A phenylalanine on a helical surface, surrounded by aliphatic and charged side chains, is the most distinctive residue of this site. The target is a coiled coil domain-containing protein from Candidatus Accumulibacter aalborgensis, possibly one domain of it, and the binder is an antibody Fv. All structures and binding outcomes here are computed, with no measured affinity behind them.

Target: MSTRRDEYIEKMKLQLDDVNAKMSALEAKAQEAKAGAHEKYQAEMAKLREQSQLAIAKLDELRAAGEDSWETMVAEMEKLRDAFIRSFHYFKSQI

Starting design: VH: EVQLVESGGGLVQPGGSLRLSCAASGFDFDDYRMHWVRQAPGKGLEWVASILAFFDFTYYADSVKGRFTISADTSKNTAYLQMNSLRAEDTAVYYCARGGLVGSESRAFDYWGQGTLVTVSS VL: DIQMTQSPSSLSASVGDRVTITCRASQSIGNYLAWYQQKPGKAPKLLIYSASSLQSGVPSRFSGSRSGTDFTLTISSLQPEDFATYYCQQTGLTFGTPLTFGQGTKVEIK

A model of the two together, with the target as the first chain:
Amino acid sequence: MSTRRDEYIEKMKLQLDDVNAKMSALEAKAQEAKAGAHEKYQAEMAKLREQSQLAIAKLDELRAAGEDSWETMVAEMEKLRDAFIRSFHYFKSQI
Amino acid sequence: EVQLVESGGGLVQPGGSLRLSCAASGFDFDDYRMHWVRQAPGKGLEWVASILAFFDFTYYADSVKGRFTISADTSKNTAYLQMNSLRAEDTAVYYCARGGLVGSESRAFDYWGQGTLVTVSS
Amino acid sequence: DIQMTQSPSSLSASVGDRVTITCRASQSIGNYLAWYQQKPGKAPKLLIYSASSLQSGVPSRFSGSRSGTDFTLTISSLQPEDFATYYCQQTGLTFGTPLTFGQGTKVEIK
Repeated sequence: MSTRRDEYIEKMKLQLDDVNAKMSALEAKAQEAKAGAHEKYQAEMAKLREQSQLAIAKLDELRAAGEDSWETMVAEMEKLRDAFIRSFHYFKSQI
Repeated sequence: EVQLVESGGGLVQPGGSLRLSCAASGFDFDDYRMHWVRQAPGKGLEWVASILAFFDFTYYADSVKGRFTISADTSKNTAYLQMNSLRAEDTAVYYCARGGLVGSESRAFDYWGQGTLVTVSS
Repeated sequence: DIQMTQSPSSLSASVGDRVTITCRASQSIGNYLAWYQQKPGKAPKLLIYSASSLQSGVPSRFSGSRSGTDFTLTISSLQPEDFATYYCQQTGLTFGTPLTFGQGTKVEIK
């Protein structure tokens, strides 16, 4: 039987997986740009990768938390996911 | 100018289906959260469903989960609410609303459509 | 789910009065709260977002504040056009949590 915690974790994982998949597609599009444009976007791609890693790490911390403590971490988890999405939209607007 | 226009409301029997549309203009549909909110006659506001169209992230109120499906067609700048297995308690004016920019902390609904009436009656 | 409890459910006041409407969240929601005005037969209109930020085009007589899980909408000097129902809304701190509205406060002008 799935708990409320298990359902939250699974849905958040699916959301992060989707942003990462779209990020990989956007990265490929940026690499197909002319050489000068590709190099221009390297710093922005690195920042986007960092935001992805921060969100994934927080989800791993939330997975490690017990049933009694996980809810206290949800606010920060949501902030990190939203920051990752915000960085994605910024990068998308630059291409 | 931001505009949201709902359509597709009407009279339907219990157990029936109806599809609502929310045509958006004046903003980049991919950048915002979109929502459906309903209001039963003489009652308060009830959130129904939300979508982030670019990522196809969907969220549902418990009262409609499994019966309603929110979707979007970004090429038409339009959100949809497919309503199945309708019940008398689904009778309401259905509004679409624009939420905050994707990734923002604020998710307040800054623009609303005029609403479309759904009546579920024998 | 997060419950939003508004008080009072209705009130009557005179033009020029200071009006205060309160909304309480059943648990902490930070500043993720909005206030809406709705007139009969019309869609809601956003007044306040992020607990205290005034929406563009909204008269400055409207203000919002937060103390813990208690949120307040204040109309500093009630005008005839302020006859309406007011709703607070929790704007989504937690994943999967409904974007919950308060039950509404009807403001009637004497």

Numbering is sequential along each chain, and binder residues are marked VH or VL. Initially, VH F54, F55 and F57 in CDR-H2 cover a patch formed by target V19, I85 and F88, while VH R33 and R107 form salt bridges with target D82. Each variant is compared with the parent, the best design so far.

## Variant 1

VH R107→F replaces the CDR-H3 arginine paired with target D82. The mutation is predicted to strengthen binding and becomes the parent. VH F107 only grazes target R86, but the pose shifts: VL T94 gains a hydrogen bond to target E78, and VL F95 leaves target Y8 for packing and a backbone hydrogen bond with D82. The benefit probably comes from this repositioning more than from the ring itself.

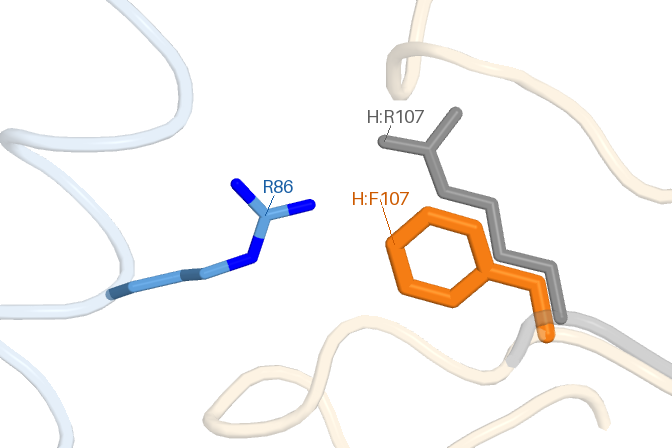
VH R107→F beside target R86, with the old binder laid onto the new pose; the old side chain is gray, the new one orange and the target blue. Only one of the repeated predictions is pictured each time, with dashes for its possible hydrogen bonds; the text follows the consensus of the predictions, so the two can differ.

## Variant 2

VH S104→Y enlarges a CDR-H3 residue that brushes target R86. It is predicted to weaken binding greatly, and no reliable pose emerges. The loop may not accommodate a ring here, although the contacts do not show why.

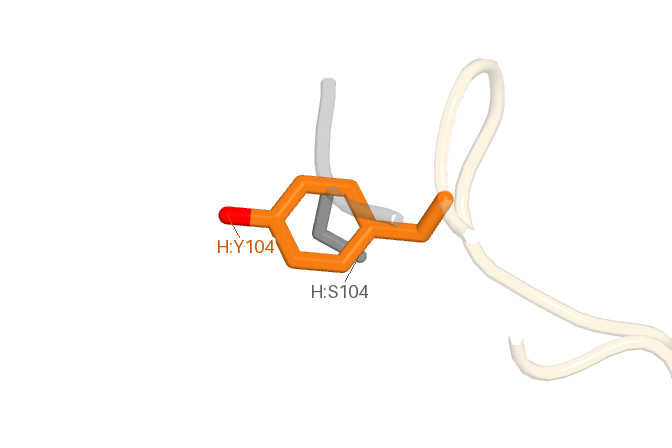
VH S104→Y, with no target residue near enough to draw.

## Variant 3

VL T97→S removes a methyl group from a CDR-L3 residue in marginal contact with target E78. Binding is predicted to weaken. The serine has no stable contact, VL T94 loses its hold on E78, and VH F57 loses target D18. The threonine may help position its loop.

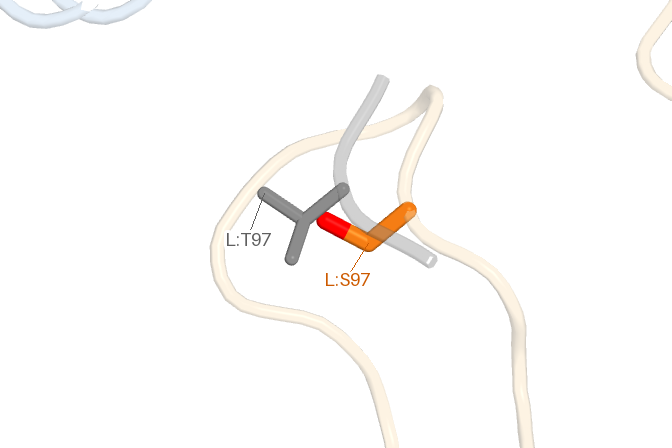
VL T97→S, with no target residue in range.

## Variant 4

VH F54→L + VH Y59→F + VL T94→K alters a ring lying against target K22, F88 and K92, a tyrosine skimming K11, Q15 and R81, and the hydrogen-bond partner of E78. Together they are predicted to weaken binding sharply, leaving the pose uncertain. Lost aromatic surface and a lost hydrogen bond are both plausible causes.

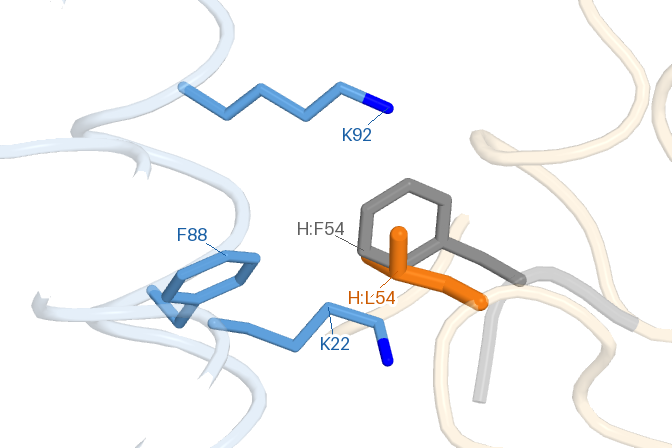
VH F54→L with target K22, F88 and K92.

## Variant 5

VL L93→F changes a CDR-L3 residue that lightly meets target D82. This single mutation is predicted to weaken binding severely, and the complex cannot be placed with confidence. A rigid ring may be too bulky for the position.

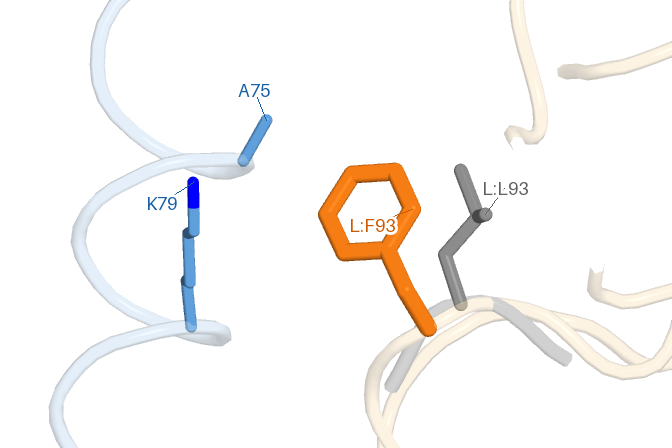
VL L93→F with target A75 and K79.

## Variant 6

In VH D30→S + VH L52→F + VH Y59→N, the leucine rests on target I85, the aspartate grazes H89, and the tyrosine borders K11, Q15 and R81. The set is predicted to weaken binding greatly and yields no dependable pose. Crowding at I85 is one possibility, but no mutation is isolated.

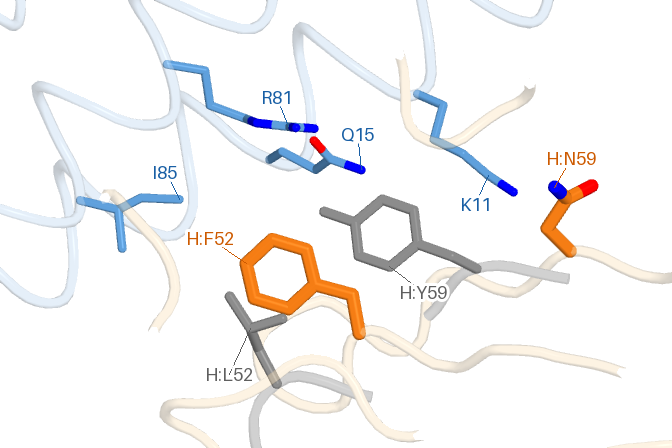
VH L52→F + VH Y59→N with target K11, Q15, R81 and I85.

## Variant 7

VH V102→I + VL F95→N changes the valine against target H89 and the phenylalanine against D82 and I85. The pair is predicted to weaken binding, with an unresolved pose. Asparagine could keep the backbone hydrogen bond to D82 but would probably cover I85 poorly; the larger isoleucine may also contribute.

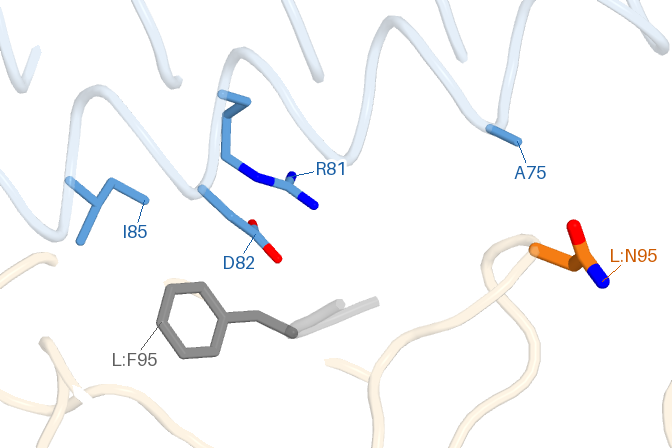
VL F95→N laid onto the parent's pose, with target A75, R81, D82 and I85.

## Variant 8

VH V102→R puts a long, charged side chain where valine meets target H89. The mutation is predicted to weaken binding substantially, and no credible pose results. A compact nonpolar residue seems better suited to this spot near target K92.

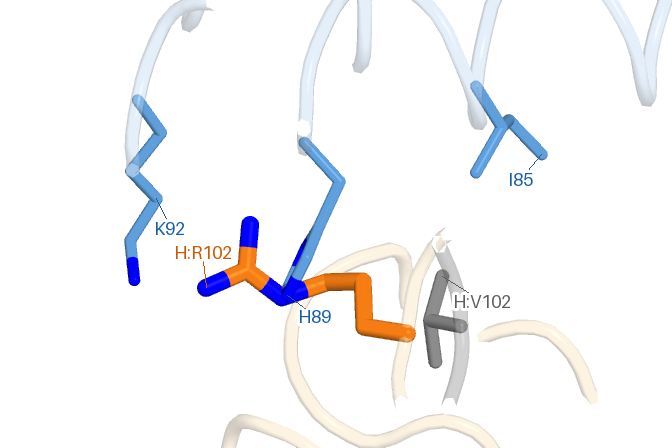
VH V102→R laid onto the parent's pose, with target I85, H89 and K92.

## Variant 9

VH F54→S + VH F55→L + VH T58→S removes two rings that together cover target V19, K22, F88 and K92, and trims a residue whose backbone bonds to K11. Binding is predicted to weaken drastically. The pose is uncertain, but reduced burial around F88 is a likely cause.

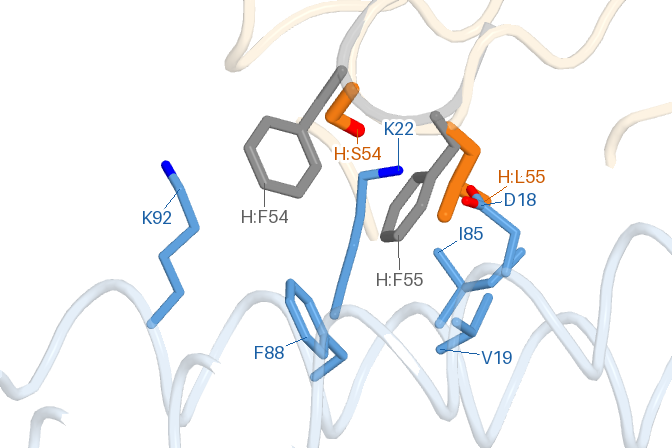
VH F54→S + VH F55→L laid onto the parent's pose, with target residues including V19, K22, F88 and K92.

## Variant 10

VH Y59→R replaces the CDR-H2 tyrosine at the fringe of target K11, Q15 and R81. It is predicted to weaken binding greatly, without a trustworthy pose. Repulsion from K11 and R81 could contribute. However, the variants with neutral replacements here also lose ground alongside other mutations, so tyrosine itself may matter.

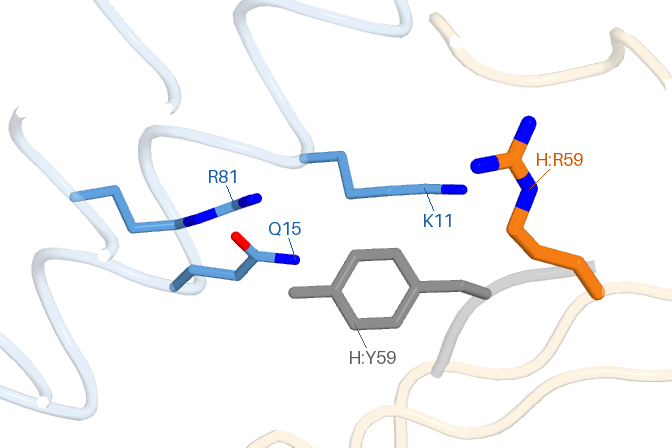
VH Y59→R with target K11, Q15 and R81.

## Variant 11

VH F57→H + VL G96→M changes a ring spanning target Q15, D18, V19 and I85, and a glycine just reaching E78 and R81. The combination is predicted to weaken binding sharply, and the pose is not settled. Histidine may be too polar for the patch, or methionine too large for the loop.

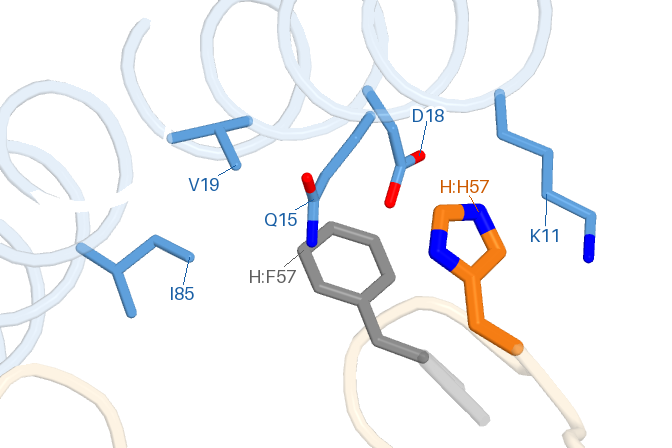
VH F57→H with target K11, Q15, D18, V19 and I85.

## Variant 12

VH F57→Y + VL L93→G + VL F95→S alters two rings that contact target I85 and a leucine bordering D82. These mutations are predicted to weaken binding severely, with no reliable placement. Poorer nonpolar cover of I85 would fit, as would a more flexible CDR-L3.

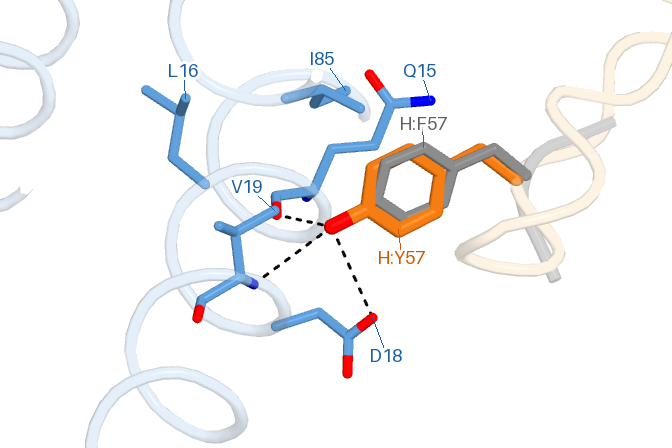
VH F57→Y with target Q15, L16, D18, V19 and I85.

## Variant 13

VH D56→S + VH F107→R + VL G96→S changes an aspartate with no stable contact, restores arginine where phenylalanine grazes target R86, and replaces the glycine near E78 and R81. The set is predicted to strengthen binding greatly and becomes the parent.

VL S96 forms a hydrogen bond to target R81, while R86 gains a hydrogen bond from the VH V102 backbone and packing from VL F95. VH S56 makes no steady contact, and VH R107 now sits near the like-charged R86. The new hydrogen bonds plausibly outweigh that repulsion, but credit cannot go to one mutation.

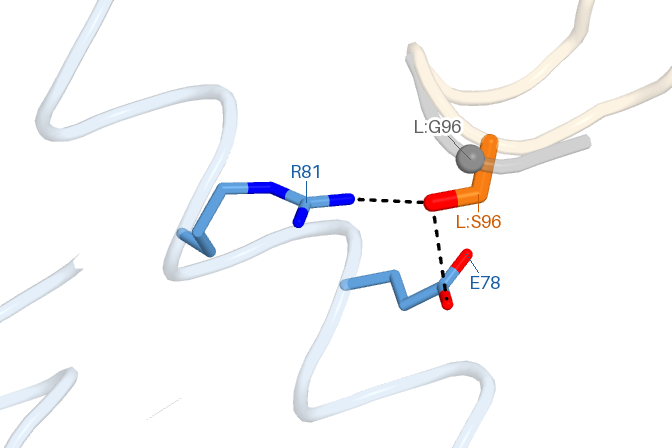
VL G96→S with target E78 and R81.

## Variant 14

VH L101→A + VL L93→T shrinks two leucines that skim target R86 and D82, respectively. Predicted binding is essentially unchanged, so the parent stays. Both replacements keep the same faint contacts, suggesting that neither leucine supplies much binding surface.

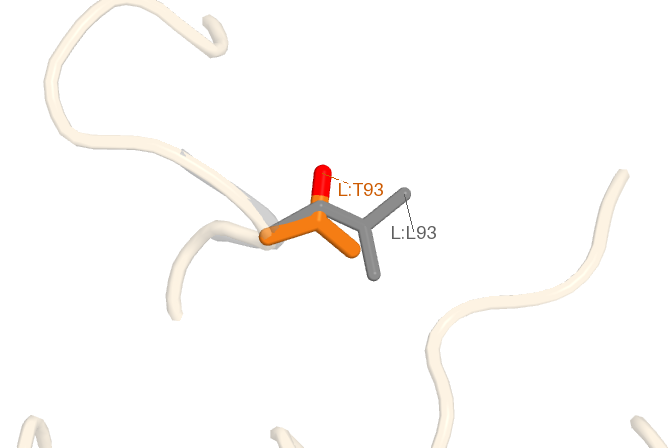
VL L93→T, with no target residue close enough to show.

## Variant 15

VH F55→I + VH L101→Y + VH G103→Q removes the ring against target V19, K22, F88 and H89, and enlarges two CDR-H3 residues near R86, the glycine also bordering H89 and Y90. The trio is predicted to weaken binding greatly and gives no convincing pose. Loss of the ring is a plausible cause, though the CDR-H3 changes may share responsibility.

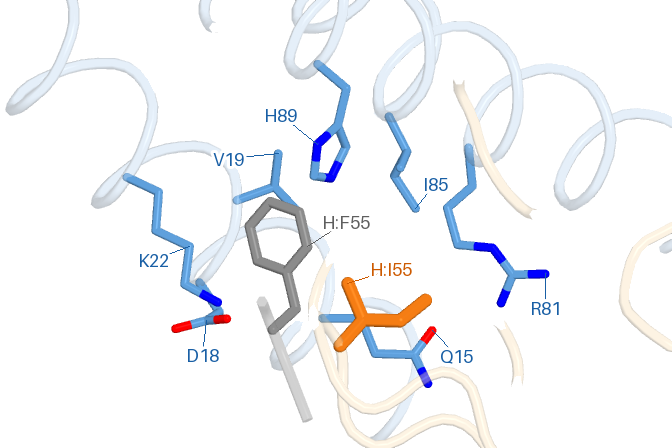
VH F55→I with target residues including V19, K22, I85 and H89.

## Variant 16

VH G103→R + VL T94→E + VL F95→P changes the glycine bordering target R86, H89 and Y90, the threonine bonded to E78, and the ring against D82, I85 and R86. Binding is predicted to weaken sharply.

VH R103 lies along target H89, Y90 and S93. However, VL E94 brings a negative charge to E78, and VL P95 retains only packing with D82. The hydrogen bonds from VL S96 and VH V102 also disappear, as does the contact of VH F57 with target D18. Disruption of CDR-L3 probably dominates.

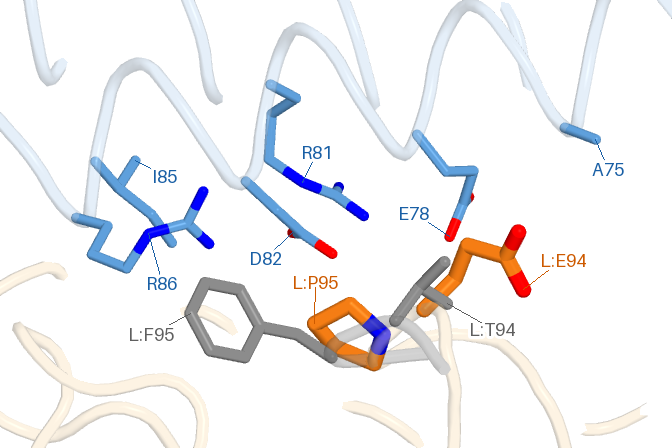
VL T94→E + VL F95→P with target residues including E78, D82, I85 and R86.

## Variant 17

VH G103→R + VH S106→N replaces the same glycine, along with a serine that has no stable target contact. This pair is predicted to strengthen binding and becomes the parent. VH R103 again lies along target H89, Y90 and S93, while VH N106 remains unengaged, and VH V102 and VL F95 lose their contacts with R86. The arginine's added surface is the likely benefit, though it is not tested alone. The result also points to the VL mutations as the liability in variant 16.

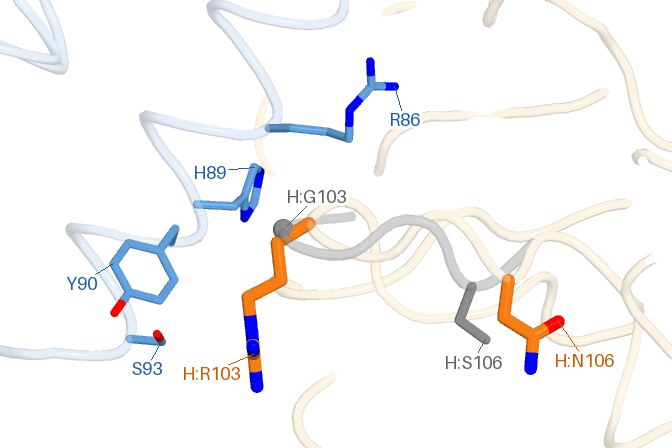
VH G103→R + VH S106→N with target R86, H89, Y90 and S93.

## Variant 18

VH L101→A + VL L93→S shortens one leucine now clear of the target and another that grazes target D82. The mutations are predicted to leave binding about the same and are not kept. VH E105 gains packing against target R86, but the two mutated positions remain peripheral, which probably explains their tolerance.

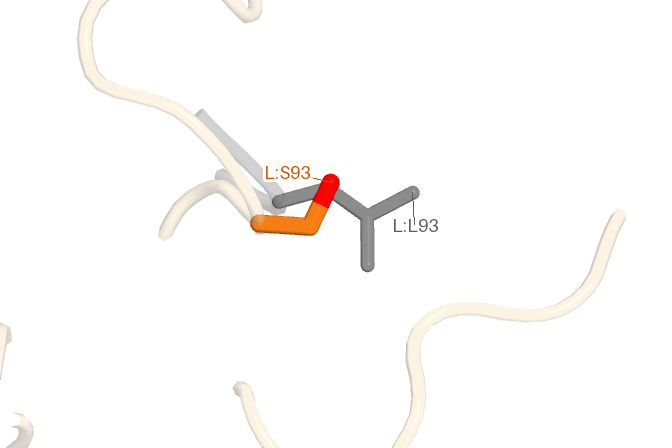
VL L93→S, with no target residue near enough to draw.

## Final design and site preferences

The best design is variant 17, which differs from the start by VH D56→S + VH G103→R + VH S106→N + VL G96→S. Its interface is modelled with confidence, and it is predicted to bind much more strongly than the starting design.

Final design: VH: EVQLVESGGGLVQPGGSLRLSCAASGFDFDDYRMHWVRQAPGKGLEWVASILAFFSFTYYADSVKGRFTISADTSKNTAYLQMNSLRAEDTAVYYCARGGLVRSENRAFDYWGQGTLVTVSS VL: DIQMTQSPSSLSASVGDRVTITCRASQSIGNYLAWYQQKPGKAPKLLIYSASSLQSGVPSRFSGSRSGTDFTLTISSLQPEDFATYYCQQTGLTFSTPLTFGQGTKVEIK

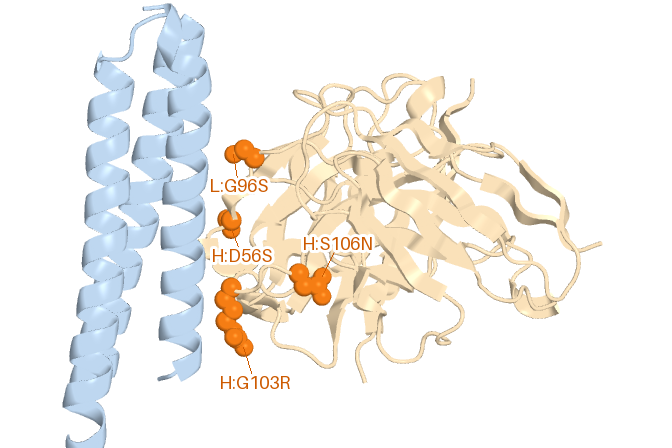
The final complex, with the target pale blue, the binder pale orange and side chains that differ from the start as orange spheres.

The predictions favor phenylalanines at VH 54, 55 and 57 and VL 95, together with VH L52, to cover target V19, I85, F88 and their neighbors. Every variant replacing one of those rings fares worse, although always with other mutations present. Target H89 suits a compact valine at VH 102 and an arginine at VH 103 that extends to Y90 and S93.

At the charged margin, the models favor small hydroxyl side chains, with VL T94 bonding to target E78 and VL S96 to R81, apparently supported by VL T97. VH D31 and E105 supply salt bridges to target K92 and R86. VH 101 and VL 93 tolerate some smaller residues. The predictions disfavor aromatic rings at VL 93 and VH 104, arginine at VH 59 and 102, and probably an acidic side chain facing target E78.